Side-chain swaps in a minibinder against a Comamonas Fis family regulator

The target is a Fis family transcriptional regulator from Comamonas, or possibly one domain of it. The binding site is mostly helical, with a hydrophobic stretch, several polar side chains and some adjoining loops.

Target sequence: MSRRHFYQQPRQHGRNPLMVFNQHNSKLTPAEVAETMGSLRTAFAHMREGVATHNEYVVLHSSMLIAQEIEQMGVVRGLQEHITAALQACASYQERSGYAENWVPSDIHFHELDALGAMLDLHEYQLQQLTAREVHLAAQRLVARTKSAGGDVYQADNSMTTLTPHKQEQRKRA

The starting design is an 82-residue minibinder: MSRAERRRRKRRILGELFDRLEEVMKDPNPSIAALEQIYREARALAAEPSTGPRPFQQLMDELIGILLFIIEYALVMARAAQ

A model of the two together, with the target as the first chain:
């Protein structure tokens, strides 16, 4: 029964006035940021140790996709190069480790570890700058982008549509 | 059911789950029960054996993973709002 106490910060009118109890314009609390980051850092630690599960990889990869949506929203800017490096690290690691059914976690390379570790710190910084509404919007943007890519799910040739940044401007080639 | 038909079915169900998630997320305070139902169905879909070429399996794996992750994010925010 803690949810209402959590949202009883002073209410502020946002740009789109909504019901008084809508607290989407409040920044995430340090506890909310810490909860979100905790699972990411656990997954990162297991990846560093060579024992990450497929689900832990998915958690890391998807958080970097959220980080890219946040970058594109413009609330926090200048991170695209780091995001690109982190998504490339995810792609290379996944290629070595396999799929859900045949997942064998690879040893992670130093440059991949550095890219992911740096981006986790930057993603935490992003979350510290966001309201709940902005996190919600980033998630909505990722849903829409993923649906667009999923409309081209698997073509007859050997091409594959991916959400990694090195193919983002051309991901519609499906 | 043929392998090709299984792949088309899995792709169709995944698209339906994304459509439902997109609709639920139009509400800035989305229904926790609705999010939880989509999550259960996505987990069930993820548990189904994948068939087909490696690129298809990889893409389906990625899309289902993104779906599950987005729902987990949305649930954290929705539960905090209560």
């Amino acid at each position: 029964m803690s949810r209402r106490h959590f949202y009883q910060q002073p209410r502020q009118h946002g740009r789109n006035p909504l019901m008084v109890f809508n607290q989407h314009n409040s920044k995430l609390t340090p506890a909310e940021v810490a909860e979100t980051m905790g699972s990411l850092r656990t997954a990162f630690a297991h990846m560093r140790e060579g024992v990450a599960t497929h689900n832990e990889y998915v958690v890391l990869h998807s958080s970097m996709l959220i980080a890219q949506e946040i970058e594109q929203m413009g609330v926090v800017r200048g991170l695209q190069e780091h995001i690109t490096a982190a998504l490339q690290a995810c792609a290379s690691y996944q290629e070595r480790s396999g799929y859900a059914e045949n997942w064998v976690p690879s040893d992670i390379h130093f440059h991949e570890l550095d890219a992911l570790g740096a981006m986790l710190d930057l993603h935490e910084y992003q979350l510290q700058q966001l309201t709940a509404r902005e996190v919600h919007l980033a998630a909505q943007r990722l849903v829409a982008r993923t649906k667009s890519a999923g409309g081209d799910v698997y073509q007859a040739d050997n091409s594959m549509t991916t959400l990694t940044p090195h193919k983002q401007e051309q991901r519609k080639r499906a | 059911m043929s392998r090709a038909e299984r792949r088309r079915r899995k792709r169709r169900i995944l698209g339906e789950l994304f459509d439902r998630l997109e609709e639920v997320m139009k509400d800035p305070n989305p229904s926790i029960a609705a999010l939880e139902q989509i999550y259960r169905e996505a987990r069930a879909l993820a548990a189904e054996p994948s068939t087909g070429p490696r690129p298809f399996q990889q893409l389906m794996d990625e899309l289902i993973g993104i779906l599950l992750f987005i729902i987990e994010y949305a649930l954290v925010m929705a539960r905090a709002a209560q």

At the start, binder helix 3 lies against target residues including H54, L65, Y99 and L142, while binder helix 1 meets the target around V143, T146 and K147. All structures and binding effects here are computed, not measured. Each variant makes one swap in the baseline, meaning the best design so far.

1. Modelling Q to R at position 58 suggests much better binding to the target. In helix 3, the glutamine hydrogen-bonds to target Q94 and rests against target Y99. The arginine keeps the Y99 contact and moves the hydrogen bond to that tyrosine. A longer side chain with more hydrocarbon may suit the ring better, though this small change in contacts hardly explains so large a gain. R58 joins the baseline.

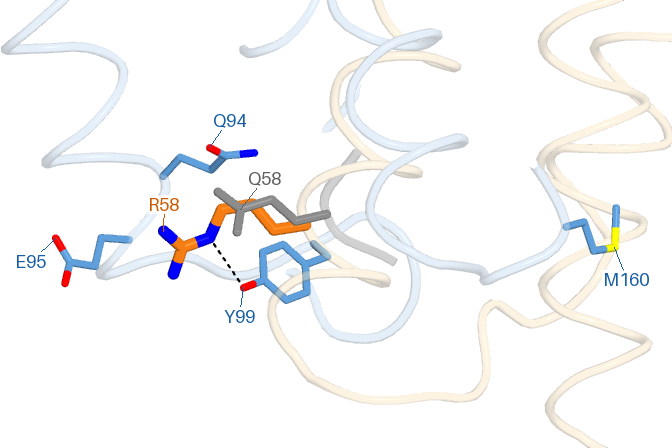
Q to R at position 58, with the old side chain in gray, the new one in orange, and target Q94, E95, Y99 and M160 in blue. These views use one predicted model apiece and draw its polar contacts as dashes; the description keeps to bonds found in a majority of the models.

2. The binder bearing G to E at position 15 is predicted to stick to the target less well than the baseline. Both residues only graze target Y154 from helix 1, so the added charge finds no partner. Binder N29 also loses its hydrogen bond to target H24, but the cause of the drop is unclear. G15 stays.

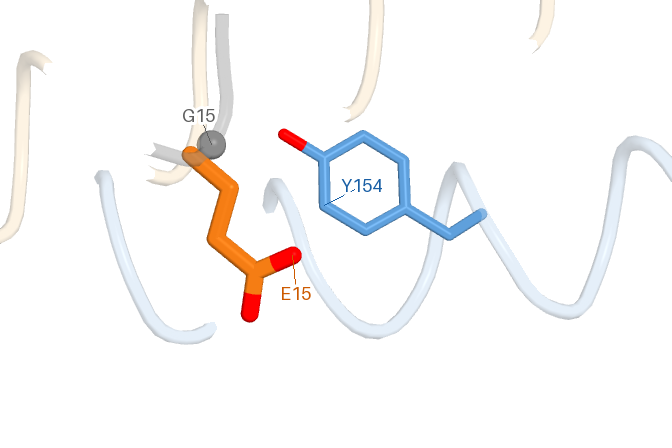
G to E at position 15, shown with target Y154.

3. Introducing F to Y at position 69 is expected to lower binding. The phenylalanine, on helix 3, sits against target V59, S62, S63 and I66. With tyrosine the binder shifts and the contact with target I66 goes. The hydroxyl gains no hydrogen bond, so it probably adds bulk and polarity where a plain ring fits better. F69 stays.

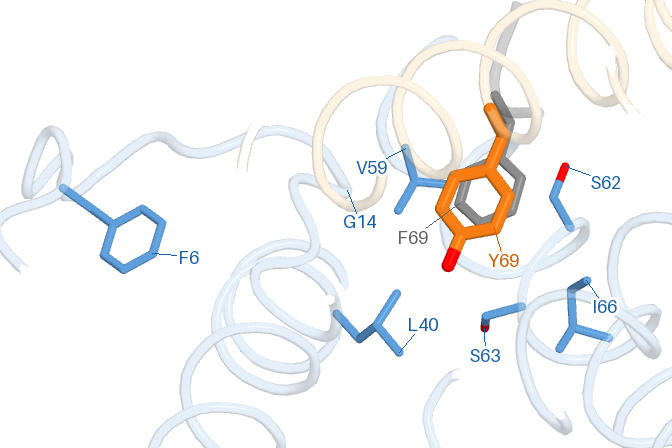
F to Y at position 69, among target residues including V59, S62, S63 and I66.

4. With E to P at position 72, predicted recognition of the target is far poorer. The glutamate only brushes target S2 and the proline has no lasting contact, so little is lost directly. The likelier problem is the backbone: proline lacks the amide hydrogen that a helix needs, and it may distort helix 3, which supplies much of the interface. The swap is dropped.

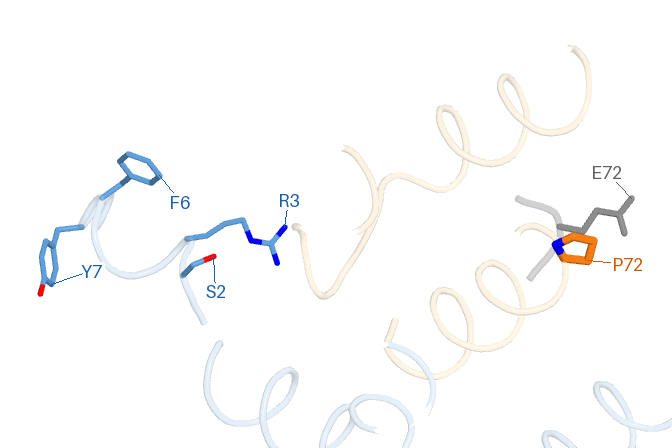
E to P at position 72, shown with target S2, R3, F6 and Y7.

5. In the variant with D to L at position 61, the binder's modelled hold on the target is much weaker. This helix 3 aspartate hydrogen-bonds to target H54, Q94 and the backbone of A100. Leucine touches target H54, Y99 and A100, but its side chain cannot make those bonds. Their loss seems to outweigh any relief from removing a negative charge near target E101. D61 stays.

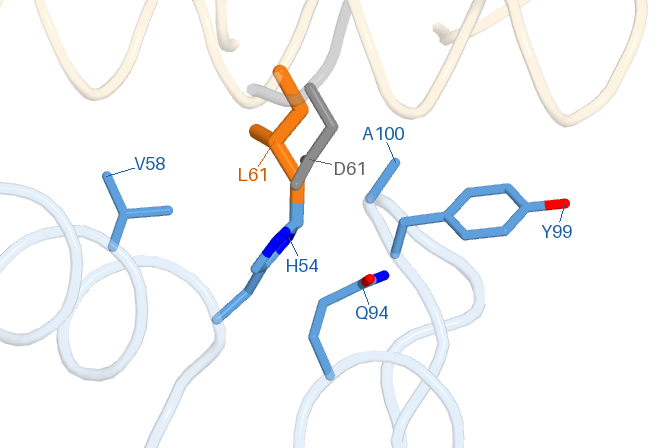
D to L at position 61, near target H54, Q94, Y99 and A100.

6. The calculation for F to Y at position 18 points to better binding. Either ring lies against target T146 and K147 from helix 1, and the binder shifts without the tyrosine forming a new hydrogen bond. A hydroxyl may be comfortable beside these polar neighbours, but the contacts do not settle the reason. Y18 is carried forward along with R58.

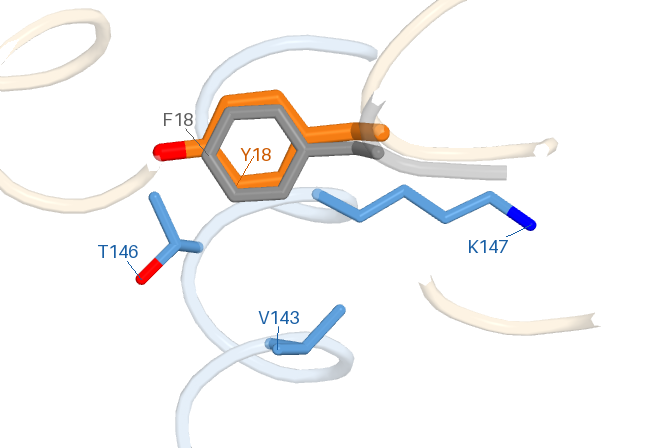
F to Y at position 18, beside target V143, T146 and K147.

7. A binder carrying E to A at position 62 is predicted to hold on far less well than the baseline. The glutamate reaches from helix 3 to target H61, whereas alanine makes no stable contact. The binder shifts, its Q57 and D61 come off target Y99, and its D61 loses the hydrogen bond to target Q94. That wider rearrangement may matter more than the local loss. E62 stays.

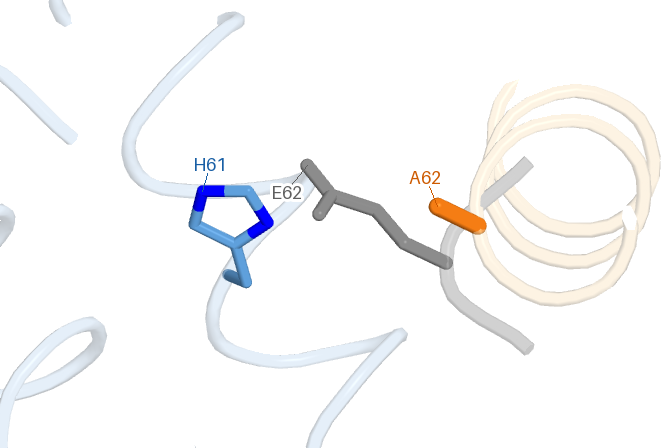
E to A at position 62, shown with target H61.

8. Swapping I to L at position 66 is expected to cut binding sharply. The isoleucine, on helix 3, nestles against target L65, L142 and T146. Leucine keeps these and adds target S62, so the local contacts do not explain the drop. Its different branching may reseat the helix, since the binder moves and its D61 loses touch with target Q94 and Y99. The baseline keeps isoleucine.

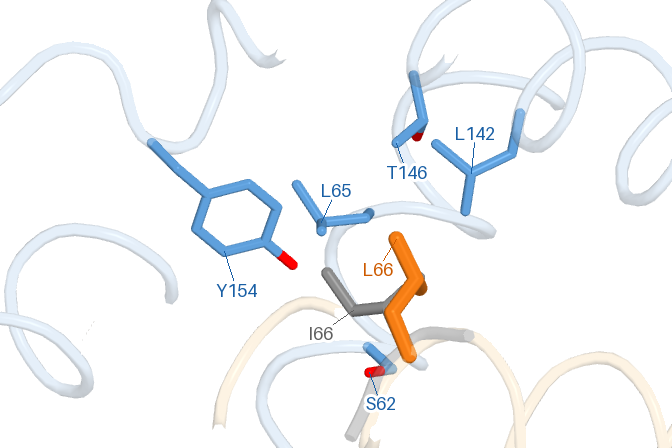
I to L at position 66, near target S62, L65, L142 and T146.

9. With Y to R at position 73, computed recognition of the target is about the same. In the baseline, this helix 3 tyrosine lies against target L18, H136 and A139 and hydrogen-bonds to H136. Arginine meets target T36 instead, with the binder docked differently. The tie therefore compares different arrangements and says little about how arginine would fit the original spot. The swap is not kept.

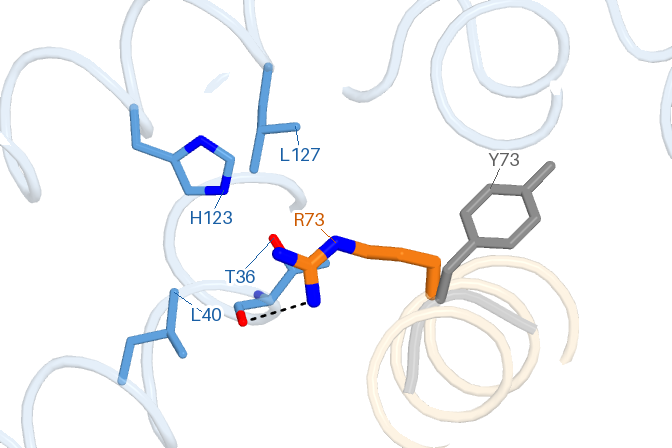
Y to R at position 73, with the old binder overlaid on the new pose, near target T36, L40, H123 and L127.

10. In the variant with Y to L at position 73, the predicted hold on the target is stronger. Leucine trades the tyrosine's contacts, including the hydrogen bond to target H136, for contact with target V135. The binder shifts and its M77 also reaches that valine, although its D61 loses the bond to target Q94. A compact hydrophobic side chain plausibly lets this end of helix 3 settle onto the valine. L73 joins R58 and Y18 in the baseline.

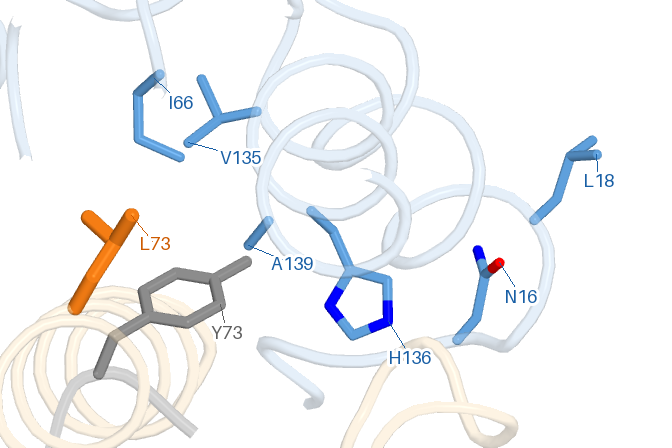
Y to L at position 73, among target residues including L18, V135, H136 and A139.

11. Modelling I to R at position 66 suggests essentially unchanged binding. Arginine keeps the contacts with target L65, L142 and T146 and adds a hydrogen bond to T146. Meanwhile binder D61 loses its bonds to target H54 and the A100 backbone, so gains and losses may cancel. A flexible stem with a polar tip could compensate in a way that leucine cannot. Isoleucine stays.

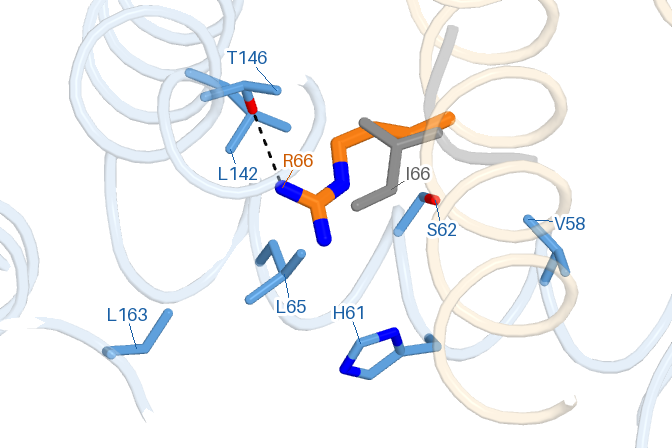
I to R at position 66, among target residues including L65, L142 and T146.

12. The binder bearing R to E at position 11 is predicted to stick about as well as the baseline. The helix 1 arginine touches target V153 and Y154, hydrogen-bonds to the V153 backbone and forms a salt bridge with target D157. Glutamate retains only the Y154 contact. Those polar links apparently contribute little overall, perhaps because water competes for them. R11 stays.

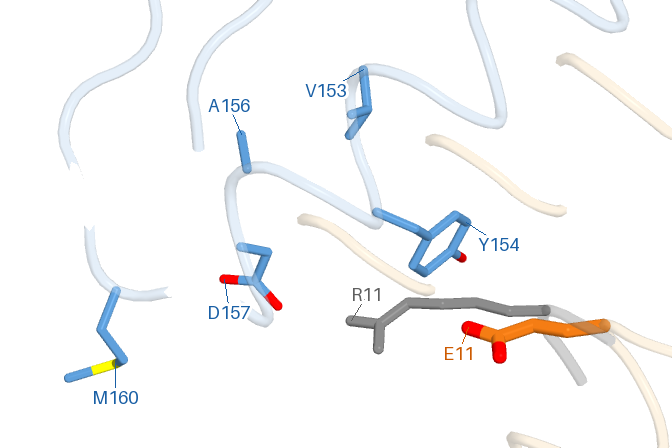
R to E at position 11, near target V153, Y154 and D157.

13. Introducing D to F at position 61 is expected to lower binding greatly. The ring touches target H54 and A100, but gives up the aspartate's hydrogen bonds to those residues and its contact with target Y99. As with leucine, hydrophobic bulk appears to be a poor substitute for a well-placed carboxylate. The swap is dropped.

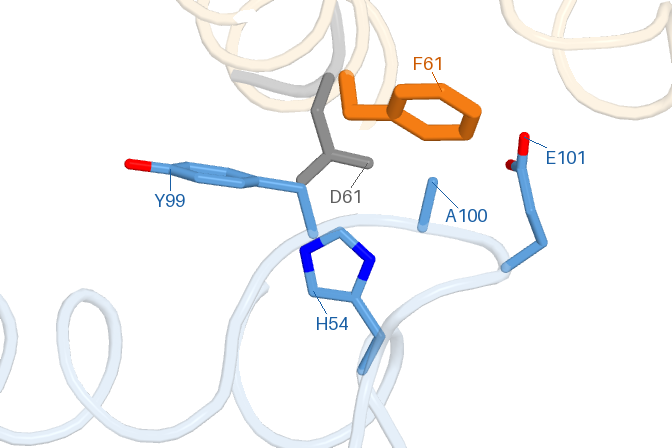
D to F at position 61, beside target H54, Y99, A100 and E101.

14. With R to L at position 58, modelled recognition of the target is roughly intact. In the current baseline, arginine hydrogen-bonds to target Q94 and leans on target Y99. After a shift, leucine lies against target Q94, E95, G98 and Y99, bonding to Q94 through its own backbone. Positive charge thus seems dispensable, and the hydrocarbon surface that arginine and leucine share may be what counts. R58 stays.

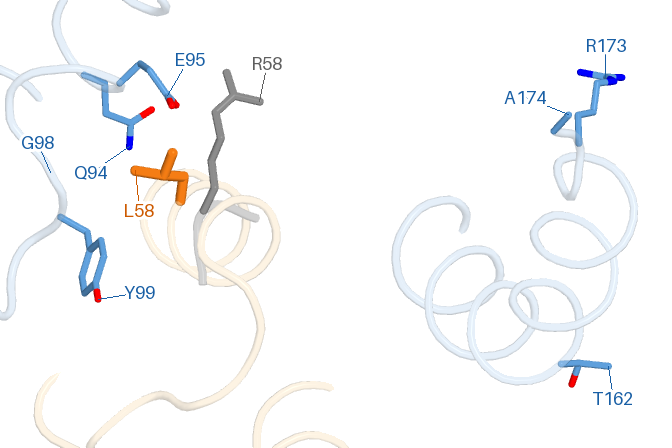
R to L at position 58, near target Q94, E95, G98 and Y99.

15. In the variant with D to Q at position 61, the computed hold on the target is weaker. Glutamine touches only target A100 and does not reproduce the aspartate's hydrogen bonds to target H54 and the A100 backbone. The penalty is milder than for leucine or phenylalanine, which suggests that polarity helps but that aspartate's short reach or charge matters too. D61 stays.

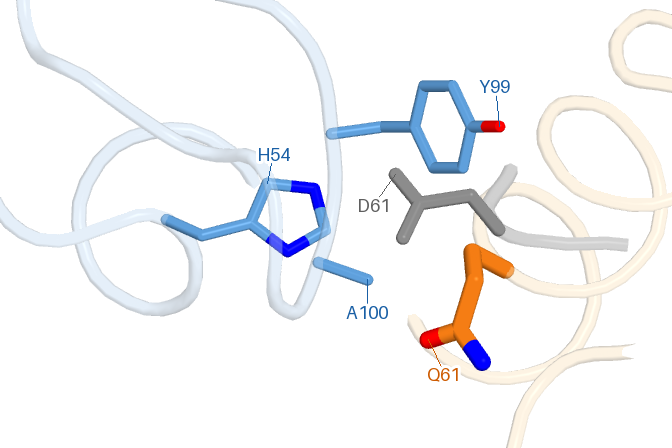
D to Q at position 61, beside target H54, Y99 and A100.

16. The calculation for E to K at position 62 indicates little change in binding. The glutamate's contacts with target H61 and L163 disappear, and lysine finds no regular partner. Alanine also loses contact here yet fares far worse, so direct contact cannot explain both results. One possible factor is the hydrogen bond from binder D61 to target Q94, gained with lysine and lost with alanine, though the baselines differ. E62 stays.

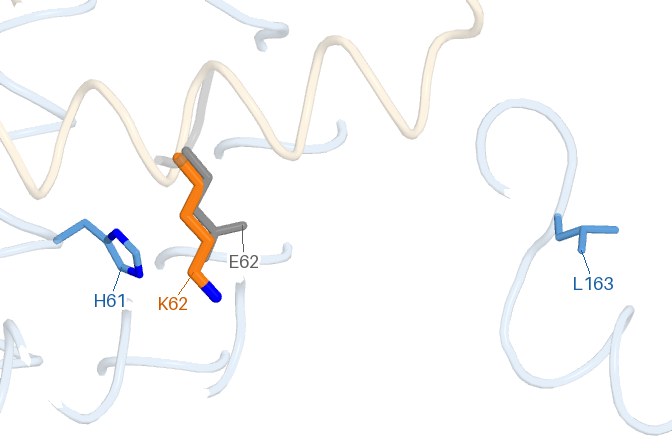
E to K at position 62, shown with target H61 and L163.

17. A binder carrying L to A at position 59 is predicted to attach about as well as the baseline. The helix 3 leucine touches target V153 and T161, while alanine touches target M160 instead. Bulk seems unimportant here, possibly because the neighbouring target loop can accommodate either size. L59 stays.

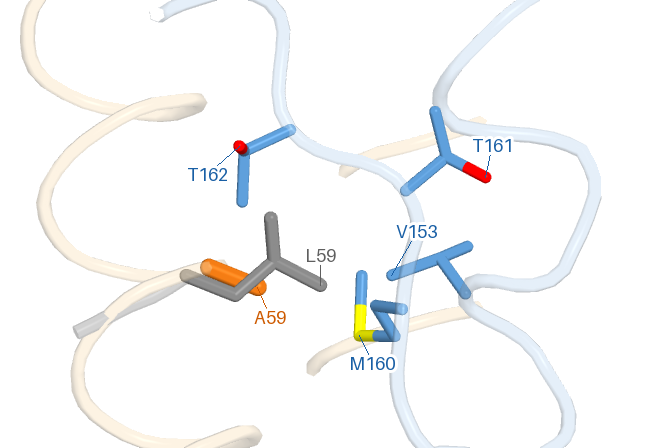
L to A at position 59, near target V153, M160, T161 and T162.

18. Swapping N to I at position 29 is expected to leave binding about where it is. This binder loop residue only skims target H24, whether it is polar or hydrophobic, so there is probably little to gain or lose. The baseline keeps N29.

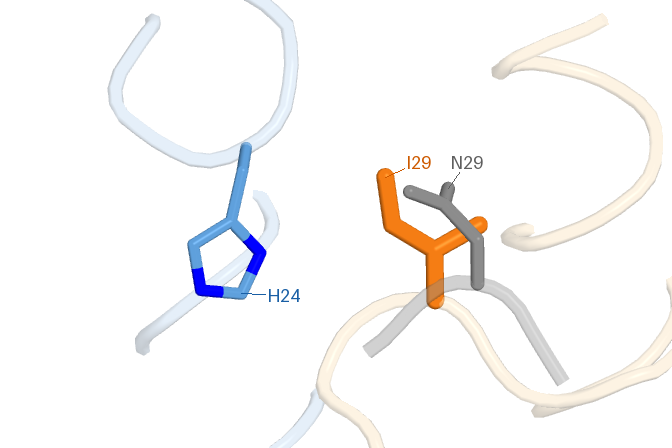
N to I at position 29, shown with target H24.

The best design in the series combines Q to R at position 58, F to Y at position 18 and Y to L at position 73. Its predicted binding is far better than that of the start, and its interface is modelled with confidence.

Final sequence: MSRAERRRRKRRILGELYDRLEEVMKDPNPSIAALEQIYREARALAAEPSTGPRPFQRLMDELIGILLFIIELALVMARAAQ

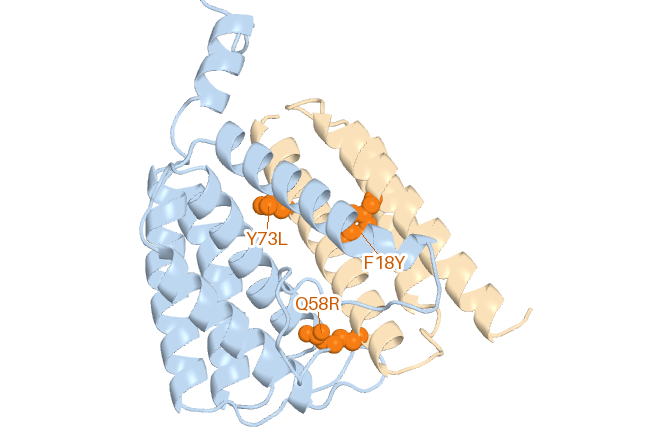
The whole final complex, with the target in pale blue, the binder in pale orange and the side chains that differ from the start as orange spheres.

For this target, the predictions favor an unbroken helix 3 with a polar anchor followed by a hydrophobic face. The anchor is aspartate at binder position 61, bonding to target H54 and the A100 backbone. Nearby, position 58 does well with arginine or leucine against target Y99. The hydrophobic face favors isoleucine at 66 against target L65, L142 and T146, with arginine tolerated. It continues with phenylalanine at 69 against target V59, S62 and S63, and leucine at 73 against target V135.

On helix 1, the predictions favor tyrosine at 18 beside target T146 and K147. Binder D19 and E22 form salt bridges with target K147, and binder L21 and M25, with I70 from helix 3, cover the target between H136 and V143, although no variant tests these residues. Binder positions 11, 29 and 59 each tolerate the swap tried, and 62 accepts a long side chain of either charge.

The predicted changes to avoid are replacing binder D61, especially with a hydrophobic residue, and placing proline at 72, alanine at 62 or glutamate at 15. Conservative swaps need checking too, since leucine at 66 and tyrosine at 69 both lower predicted binding.